# Designing a minibinder against a Bacillota flavin reductase-like protein

The target is a flavin reductase like domain-containing protein from Bacillota.

Target sequence: MAFKEIEIKDLNMNPFTLIGNEWLLITAGNENKFNTMTASWGSLGVFWGKNSATIYVRQSRYTKEFIDSNDTFTLSFFSEDYKKALGICGSLSGRDVNKVEKANLTPVFDEISPYFKEAKMTMICKKMYHTDIELANFDEPKFNETMYPDKDYHTIYIAEILKVLVKE

Starting binder: MPRPPTPEERNEQWSYLYQKHNPDLSDSGPGYSPRLAEAFLEVLDELDRGEISFDEAEALLDELKAEQEAERRR

A model of the two together, with the target as the first chain:
Amino acid sequence: MAFKEIEIKDLNMNPFTLIGNEWLLITAGNENKFNTMTASWGSLGVFWGKNSATIYVRQSRYTKEFIDSNDTFTLSFFSEDYKKALGICGSLSGRDVNKVEKANLTPVFDEISPYFKEAKMTMICKKMYHTDIELANFDEPKFNETMYPDKDYHTIYIAEILKVLVKE
Amino acid sequence: MPRPPTPEERNEQWSYLYQKHNPDLSDSGPGYSPRLAEAFLEVLDELDRGEISFDEAEALLDELKAEQEAERRR
Repeated sequence: MAFKEIEIKDLNMNPFTLIGNEWLLITAGNENKFNTMTASWGSLGVFWGKNSATIYVRQSRYTKEFIDSNDTFTLSFFSEDYKKALGICGSLSGRDVNKVEKANLTPVFDEISPYFKEAKMTMICKKMYHTDIELANFDEPKFNETMYPDKDYHTIYIAEILKVLVKE
Repeated sequence: MPRPPTPEERNEQWSYLYQKHNPDLSDSGPGYSPRLAEAFLEVLDELDRGEISFDEAEALLDELKAEQEAERRR
């Protein structure tokens, strides 16, 4: 199946369901070396006058090395049939295993960052800003206790959505 | 014998079990154990195949979570 570029204003989706329930893969790198990770947190919106995505990546994640060393990354969204593949990519470390092979996903390299043939939709994103979650900034201290017992804080990335591809 | 879940049931079951036992799917960094991660995935596979019930899967994953927490404290 081929992908078709659409205008972001033509999206018809609920981001709370798409992200929180269906999940996504964050992928960065190139044809020579890339990595991916599953996310169930994020947001879609508008920031600095740009259609934007916000992602959260723990400082320890292998994929973070790829996000930090590249200007762009992709967000790939899948049908419910791929939940096991997302479980694999979210449970195993790419430092140890070839997650993509184990998840039986097919990488595609015809855009500036890799994505997957099996995705129903992919957003090509270019980083605009990033900041680390910091201990001093928790307005609700309980989240530091429950989400960061090992102090493995997330980096927040805000990125412009350059292109949206949907499967035909 | 339990039956395999429908795709919608699987989405709900996996989302719940993952959130409960791995509140951030990207949070397999500190304390990460390849052995425990593989065991976690195998329990979810058994559930998907209808070999165990949702309640049995939850109990097994609770045990794996407790084991993971014990290993992190070492």

The structures and binding effects described here, however plausible, are computed predictions and not measurements.

## Round 1: R10D/Y18R/L25K/S28R

In the binder's first helix, Arg10 grazes target Glu80 and Asp81, and Tyr18 rests on target Trp23. Binder Leu25, late in that helix, and Ser28, in the following loop, have no consistent partner. What happens when all four take on new charges?

Result: Predicted affinity falls steeply, and the starting binder remains the working design. The variant cannot be placed reliably. Losing the aromatic contact with Trp23 may contribute, but no change is isolated.

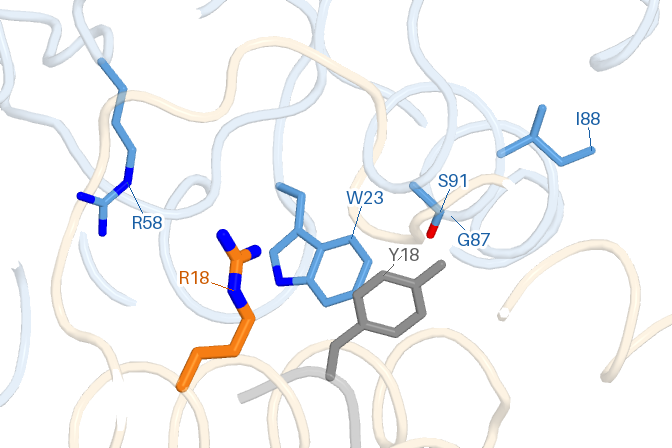
Y18R overlaid on the earlier pose, with the old side chain gray, the new one orange, and target Trp23, Arg58, Gly87, Ile88 and Ser91 blue. The close-ups each come from a single predicted structure, whose polar contacts are dashed; the description keeps to bonds found in a majority of the models.

## Round 2: E8R/W14S/L25E/S26E

Binder Trp14 lies against Lys83, Lys84 and Gly87 of a target helix. Binder Glu8 brushes target Glu80, Leu25 is unengaged, and the Ser26 backbone hydrogen-bonds to target Arg61. How does replacing these four affect binding?

Result: The set is expected to hurt badly and is dropped. No dependable complex emerges. Serine probably cannot cover the surface that tryptophan does, though the other changes may matter as much.

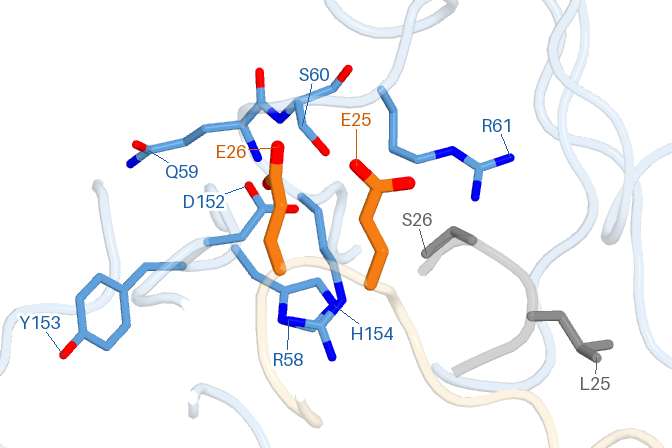
S26E and L25E overlaid on the earlier pose, near target Arg58, Arg61, Asp152 and His154.

## Round 3: Y18F/L25F/Y32N/E38A

Besides Tyr18 and Leu25, this round changes binder Tyr32 in the loop and Glu38 in helix 2. Both touch target Leu92; Tyr32 also bonds to the target's Ser93 backbone, and Glu38 pairs with its Lys102. Where does the balance fall?

Result: Predicted affinity holds level, and the changes are not kept. Phe18 contacts target Trp23 and Gly87, and Phe25 settles among Trp23, Thr38, Ala39, Ser40 and Gly90. Binder Asn32 and Ala38 disengage, so gains and losses may cancel.

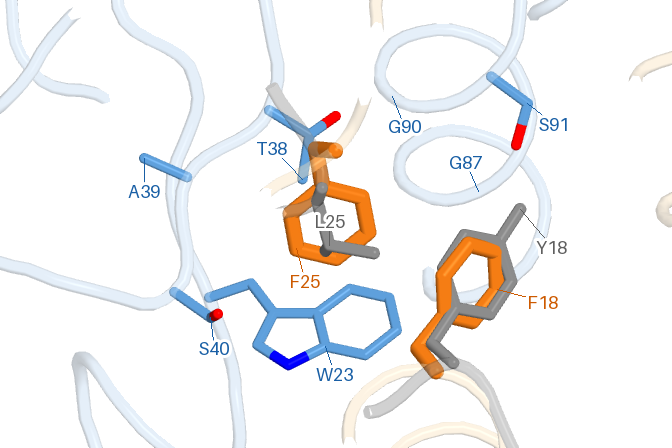
L25F and Y18F with target Trp23, Thr38, Ala39, Ser40, Gly87 and Gly90.

## Round 4: Q19R

Binder Gln19, in helix 1, skims target Gly20, Trp23, Ser40 and Trp41. What does a longer, positive side chain do here?

Result: By the model, binding is about as likely as before, so Gln19 stays. Arg19 hydrogen-bonds to the target's Gly20 backbone, and salt bridges appear elsewhere. These polar contacts may only repay the cost of displacing water.

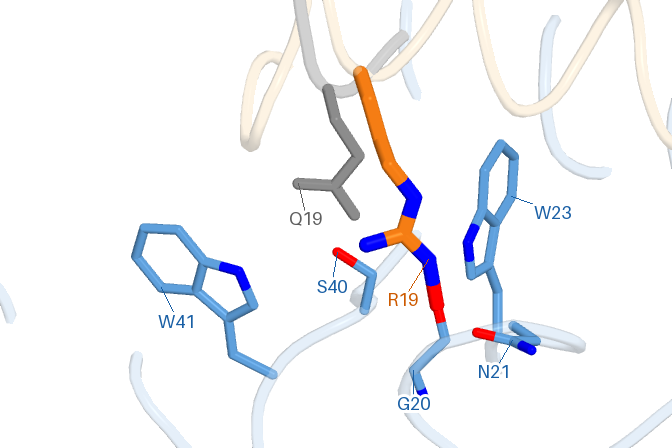
Q19R beside target Gly20, Asn21, Trp23, Ser40 and Trp41.

## Round 5: Q19Y

The same lightly engaged binder Gln19 becomes tyrosine. Does a ring near target Trp23 and Trp41 make a difference?

Result: It is expected neither to help nor to hurt, and is set aside. Tyr19 finds no lasting partner, and hydrogen bonds from binder Ser15 and Ser26 disappear. Nearby rings apparently do not guarantee stacking.

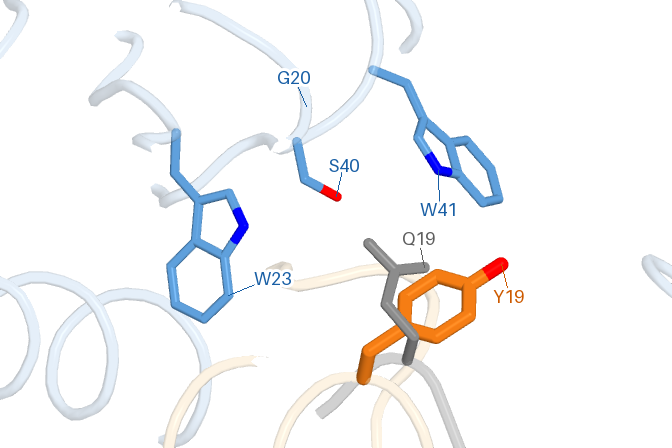
Q19Y beside target Gly20, Trp23, Ser40 and Trp41.

## Round 6: L41E

Leu41, in the binder's second helix, sits against target Ile88, Ser91 and Leu92. How does an acid fare on this largely nonpolar patch?

Result: Predicted affinity barely moves, and Leu41 is retained. Glu41 only grazes target Lys84, Ile88 and Lys102, while binder Gln19 gains contacts with target Trp23 and Ser40. Those gains, or the nearby lysines, may offset the lost packing.

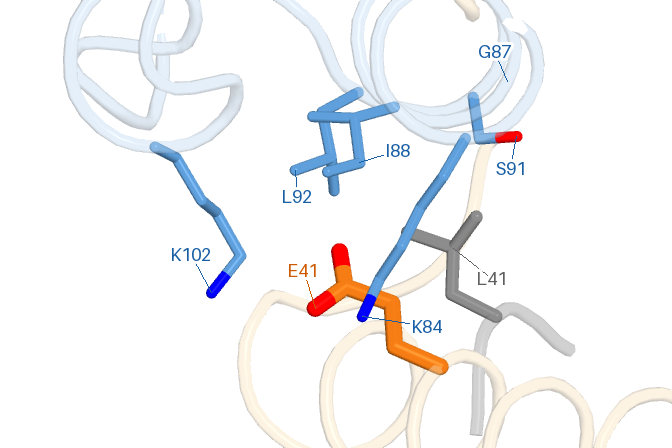
L41E with target Lys84, Ile88, Ser91, Leu92 and Lys102.

## Round 7: L25I/S26D/P30D/E38P

Binder Pro30, in the loop, leans on target Asp150 and Asp152. Binder Ser26 and Glu38 engage target Arg61 and Lys102 respectively, and Leu25 has no regular contact. What follows from changing all four?

Result: The variant is less likely to bind, by the model, and is discarded. Its placement is uncertain. Asp30 could be repelled by the target's aspartates, and Pro38 could disrupt helix 2, but neither is tested alone.

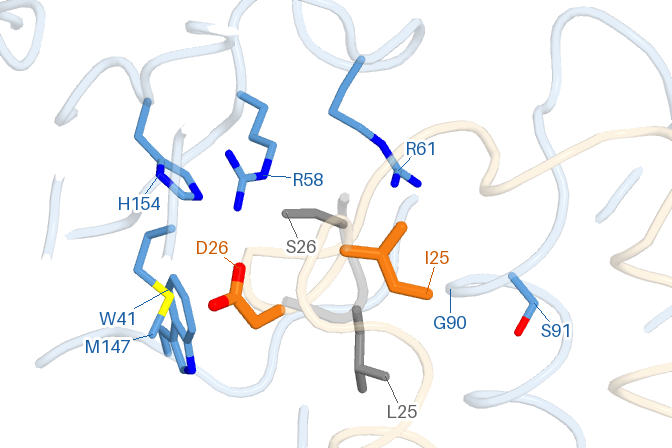
S26D and L25I overlaid on the earlier pose, near target Trp41, Arg58, Arg61 and Gly90.

## Round 8: P7G/N11E/P34I/E38D

Binder Asn11 touches target Glu80 and hydrogen-bonds to Lys83. Binder Pro7 brushes target Glu80 and Asp81, Pro34 brushes target Asp96, and Glu38 pairs with target Lys102. How do these changes across two helices turn out?

Result: Predicted affinity falls, so none is kept. Glu11 pairs with Lys83 but sits close to Glu80, which Gly7 still grazes. Ile34 meets target Asp96 and Val97, and Asp38 keeps the salt bridge. Repulsion from Glu80 and glycine's flexibility are possible costs.

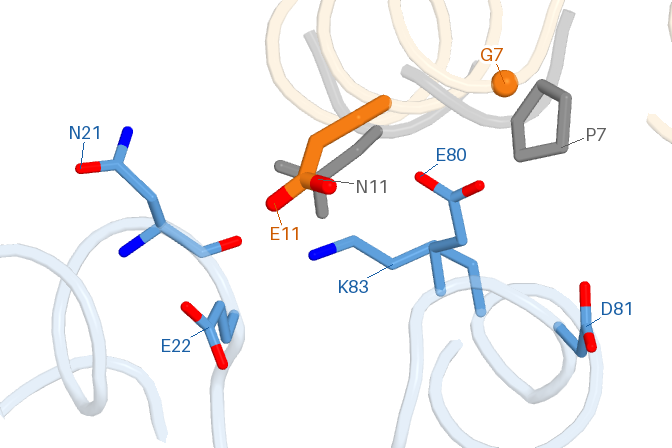
N11E and P7G near target Glu80, Asp81 and Lys83.

## Round 9: Y18W/P30W/D45N/R72I

Binder Tyr18 contacts target Trp23, and Pro30 contacts target Asp150 and Asp152. Binder Asp45 (helix 2) and Arg72 (helix 3) form salt bridges to target Lys84 and Asp150. What comes of adding bulk and removing charge?

Result: This combination is expected to hurt and is left behind. Trp18 spans target Trp23, Gly87 and Ser91, and Asn45 hydrogen-bonds to Lys84, but Trp30 and Ile72 make no stable contact. Giving up the salt bridges and the hold around Asp150 may outweigh the added packing.

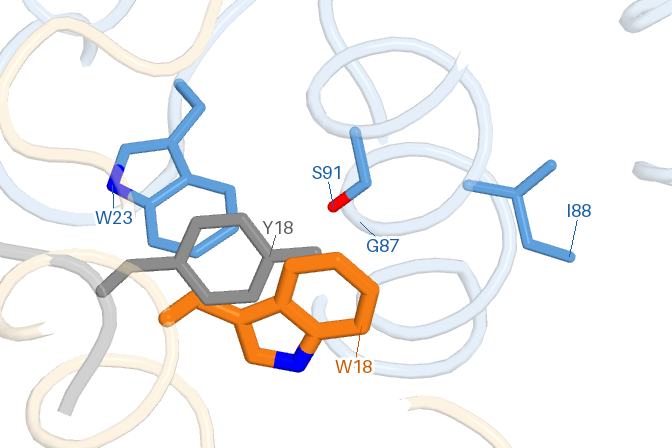
Y18W against target Trp23, Gly87, Ile88 and Ser91.

## Round 10: F40L

Binder Phe40, in helix 2, just reaches target Ser91. Does a smaller hydrophobic residue alter anything?

Result: Predicted affinity is essentially unchanged, and Phe40 stays. Leu40 makes the same faint contact, suggesting a peripheral position.

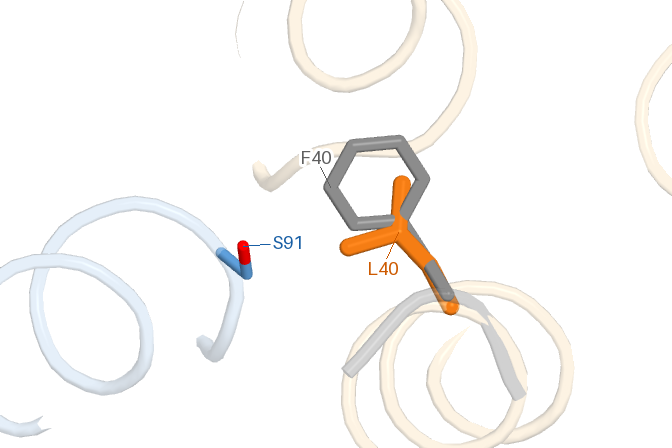
F40L beside target Ser91.

## Round 11: L25F

Binder Leu25, which has no consistent partner, becomes phenylalanine as in round 3. What does this change do alone?

Result: Predicted affinity rises, and L25F joins the working design. Phe25 only grazes target Ser91, so direct contact does not explain the gain. Binder Asp27, however, acquires a salt bridge to target Arg61 and a backbone hydrogen bond with Ser91, and binder Gln19 meets target Trp23, while Asn11 and Ser15 lose bonds. The ring may act by repositioning the neighbouring loop.

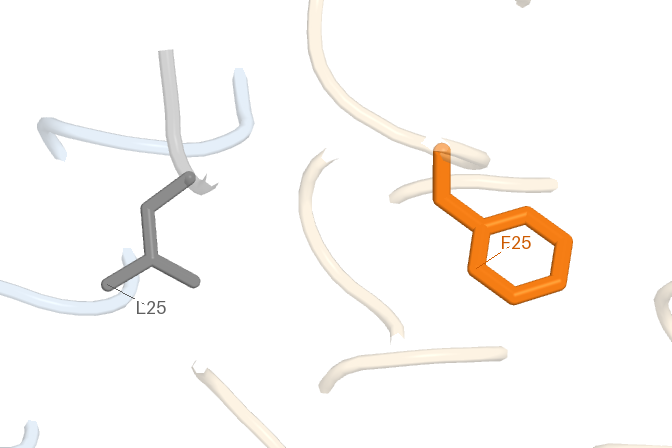
L25F, with the old binder overlaid on the new pose.

## Round 12: S15D

Binder Ser15, in helix 1, now only brushes target Lys83. What does an acid near that lysine do?

Result: By the model, binding is no more or less likely, and Ser15 remains. Asp15 lightly touches target Trp23 and Lys83 without forming a salt bridge, which may explain the flat outcome.

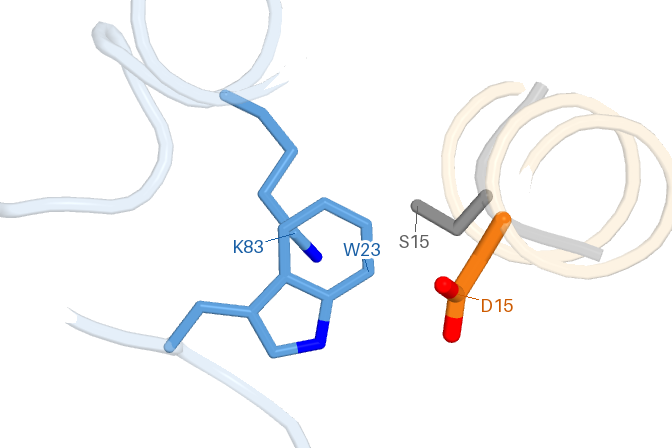
S15D with target Trp23 and Lys83.

## Round 13: A37I

Ala37, in the binder's second helix, makes slight contact with target Ser91 and Leu92. How does a larger, branched side chain fare?

Result: Predicted affinity drops sharply, so Ala37 stays. Ile37 presses on Ser91 and the binder shifts, with its Asn22 and Ser26 losing their contacts to that serine. The extra bulk probably acts as a wedge.

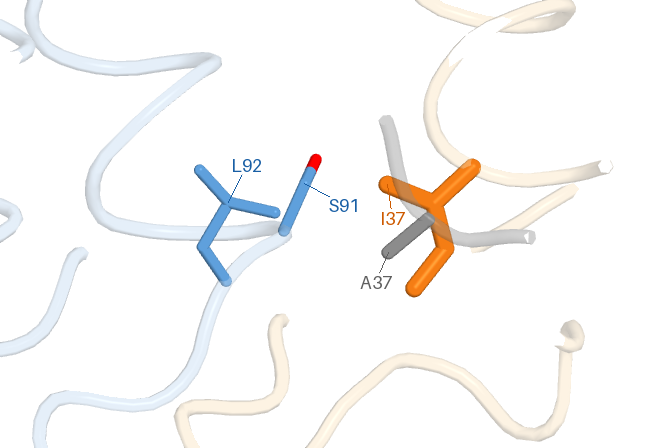
A37I against target Ser91 and Leu92.

## Round 14: Y18I

Binder Tyr18 now lies on target Trp23 and Gly87 and hydrogen-bonds to the Gly87 backbone. What happens without its ring and hydroxyl?

Result: The change is expected to help, and the working design becomes Y18I/L25F. Ile18 keeps only the Trp23 contact, so local packing does not account for this. The benefit may lie elsewhere: binder Asn11 engages target Glu80, and binder Asp24 settles against target Arg58, although other contacts are lost.

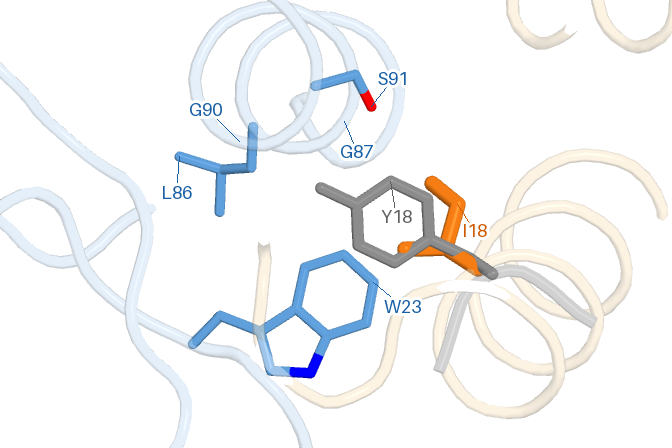
Y18I with target Trp23, Leu86, Gly87, Gly90 and Ser91.

## Round 15: P23G

Binder Pro23, late in helix 1, skims target Ser40 and Trp41. Does glycine behave any differently?

Result: The variant is far less likely to bind, by the model, and is rejected. Gly23 makes the same light contacts, which leaves the loss unexplained. Proline's rigidity may hold the approach to the loop in shape.

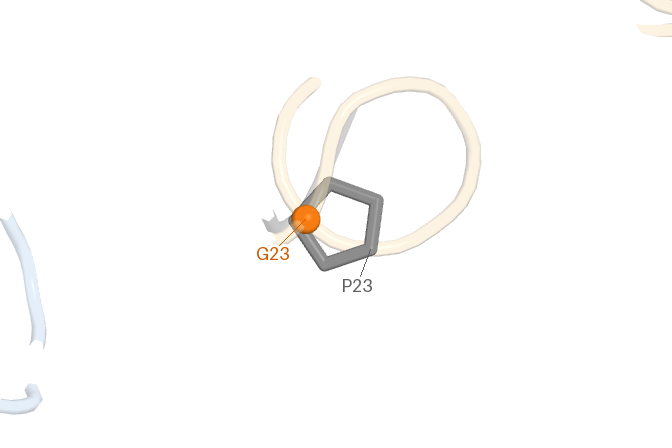
Close-up of P23G in the binder.

## Round 16: D24E/S26H/S28Q/Y32Q

Binder Asp24 touches target Trp41 and pairs with Arg58 and Arg61, while binder Ser26 grazes target Arg61, Gly90 and Ser91. Binder Ser28 hydrogen-bonds to the target backbone at Ser60 and Tyr62, as Tyr32 does at Ser93. What does reworking this stretch do?

Result: It is expected to hurt greatly and is not adopted. Glu24 keeps Trp41 and Arg58 and bonds to target His154, but loses Arg61. His26 and Gln28 bond to the backbones of Gly90 and Ser91, and Gln32 detaches. The new bonds seemingly cannot replace the old network.

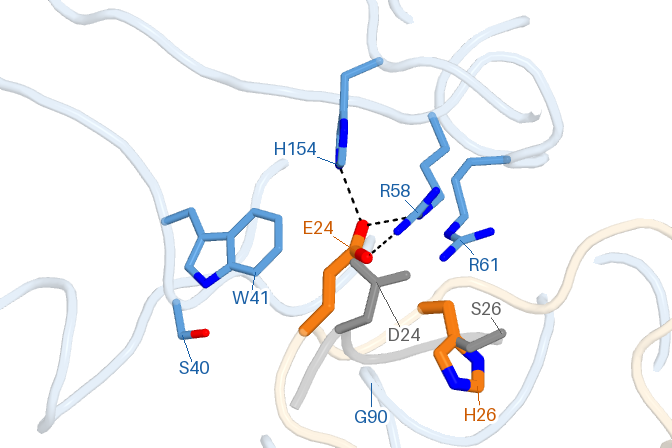
D24E and S26H with target Trp41, Arg58, Arg61, Gly90 and His154.

## Round 17: S26E

Binder Ser26 alone changes, from its loose position by target Arg61, Gly90 and Ser91. How does glutamate do beside the arginine?

Result: Predicted affinity falls a long way, and Ser26 is kept. Glu26 does pair with Arg61 and contacts target Arg58. However, binder Asp24 loses its backbone bond to Arg61, and binder Asp27 moves from target Ser91 toward Tyr62 and Thr63. The salt bridge may come at the price of a distorted loop.

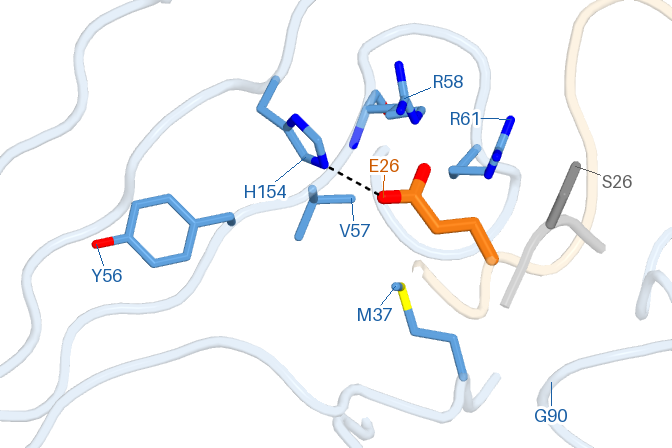
S26E with target Met37, Arg58, Arg61 and Gly90.

## Round 18: S15D/I18Y/D27E/S28E

Binder Ser15 and Ile18 both touch target Trp23. Binder Asp27 contacts target Ser91, Leu92 and Ser93 and pairs with Lys99, while binder Ser28 bonds to target Ser60 and Tyr62. What comes of three acidic replacements and a return to tyrosine?

Result: The variant is more likely to bind, by the model, and becomes the working design. Asp15 pairs with target Lys83, and Tyr18 stays on Trp23 while hydrogen-bonding to target Gly87 and Ser91. Glu27 forms salt bridges to target Arg61 and Arg95 and hydrogen bonds to Tyr62, Ser91 and Ser93. Glu28 pairs with target Arg58 and Arg61. Long acidic side chains plausibly suit this arginine cluster, though no single change can take the credit.

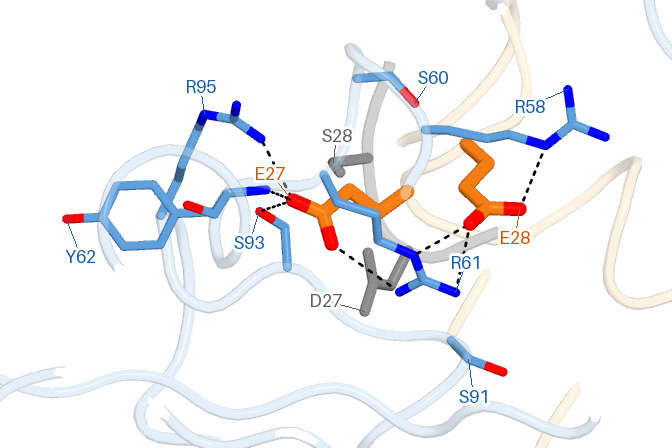
D27E and S28E with target Arg58, Arg61, Tyr62, Ser91, Ser93 and Arg95.

## The final design and what the target wants

The best design carries S15D/L25F/D27E/S28E. Its predicted affinity is far above that of the start, and its interface is modelled with confidence.

Final sequence: MPRPPTPEERNEQWDYLYQKHNPDFSEEGPGYSPRLAEAFLEVLDELDRGEISFDEAEALLDELKAEQEAERRR

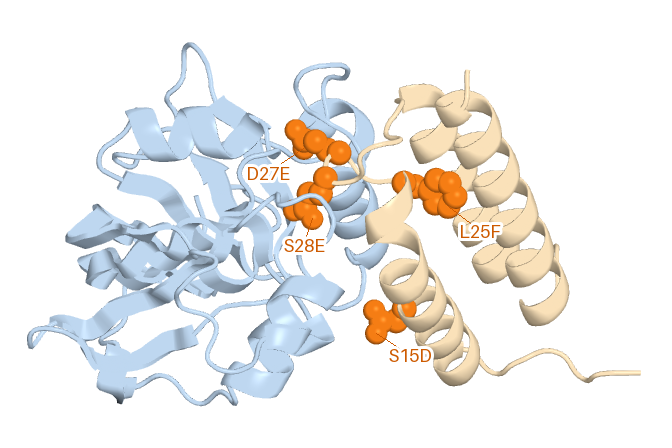
The final complex, with the target pale blue, the binder pale orange and the side chains that differ from the start as orange spheres.

The predictions favor hydrophobic side chains over target Trp23 and the stretch from Lys83 to Leu92, supplied by binder Trp14, Tyr18 and Leu41. Position 18 also accepts isoleucine, and position 41 tolerates glutamate. Binder Asn22 hydrogen-bonds to target Gly90 and Ser91, and binder Tyr32 covers target Leu92 and Ser93. Phenylalanine is preferred to leucine at binder position 25, perhaps for shaping the loop.

They also favor well-placed acids: binder Glu27 and Glu28 facing target Arg58, Arg61 and Arg95, and binder Asp15 and Asp48 facing target Lys83 and Lys84. Charge alone is not enough, since Asp15 by itself leaves predicted affinity level and Glu26 lowers it sharply.

Finally, the predictions favor keeping binder position 23 rigid and positions 26 and 37 small, even where they scarcely touch the target. They also weigh against removing Trp14, adding positive charge at positions 18, 25 and 28, or replacing Pro30, although that evidence comes only from combined changes.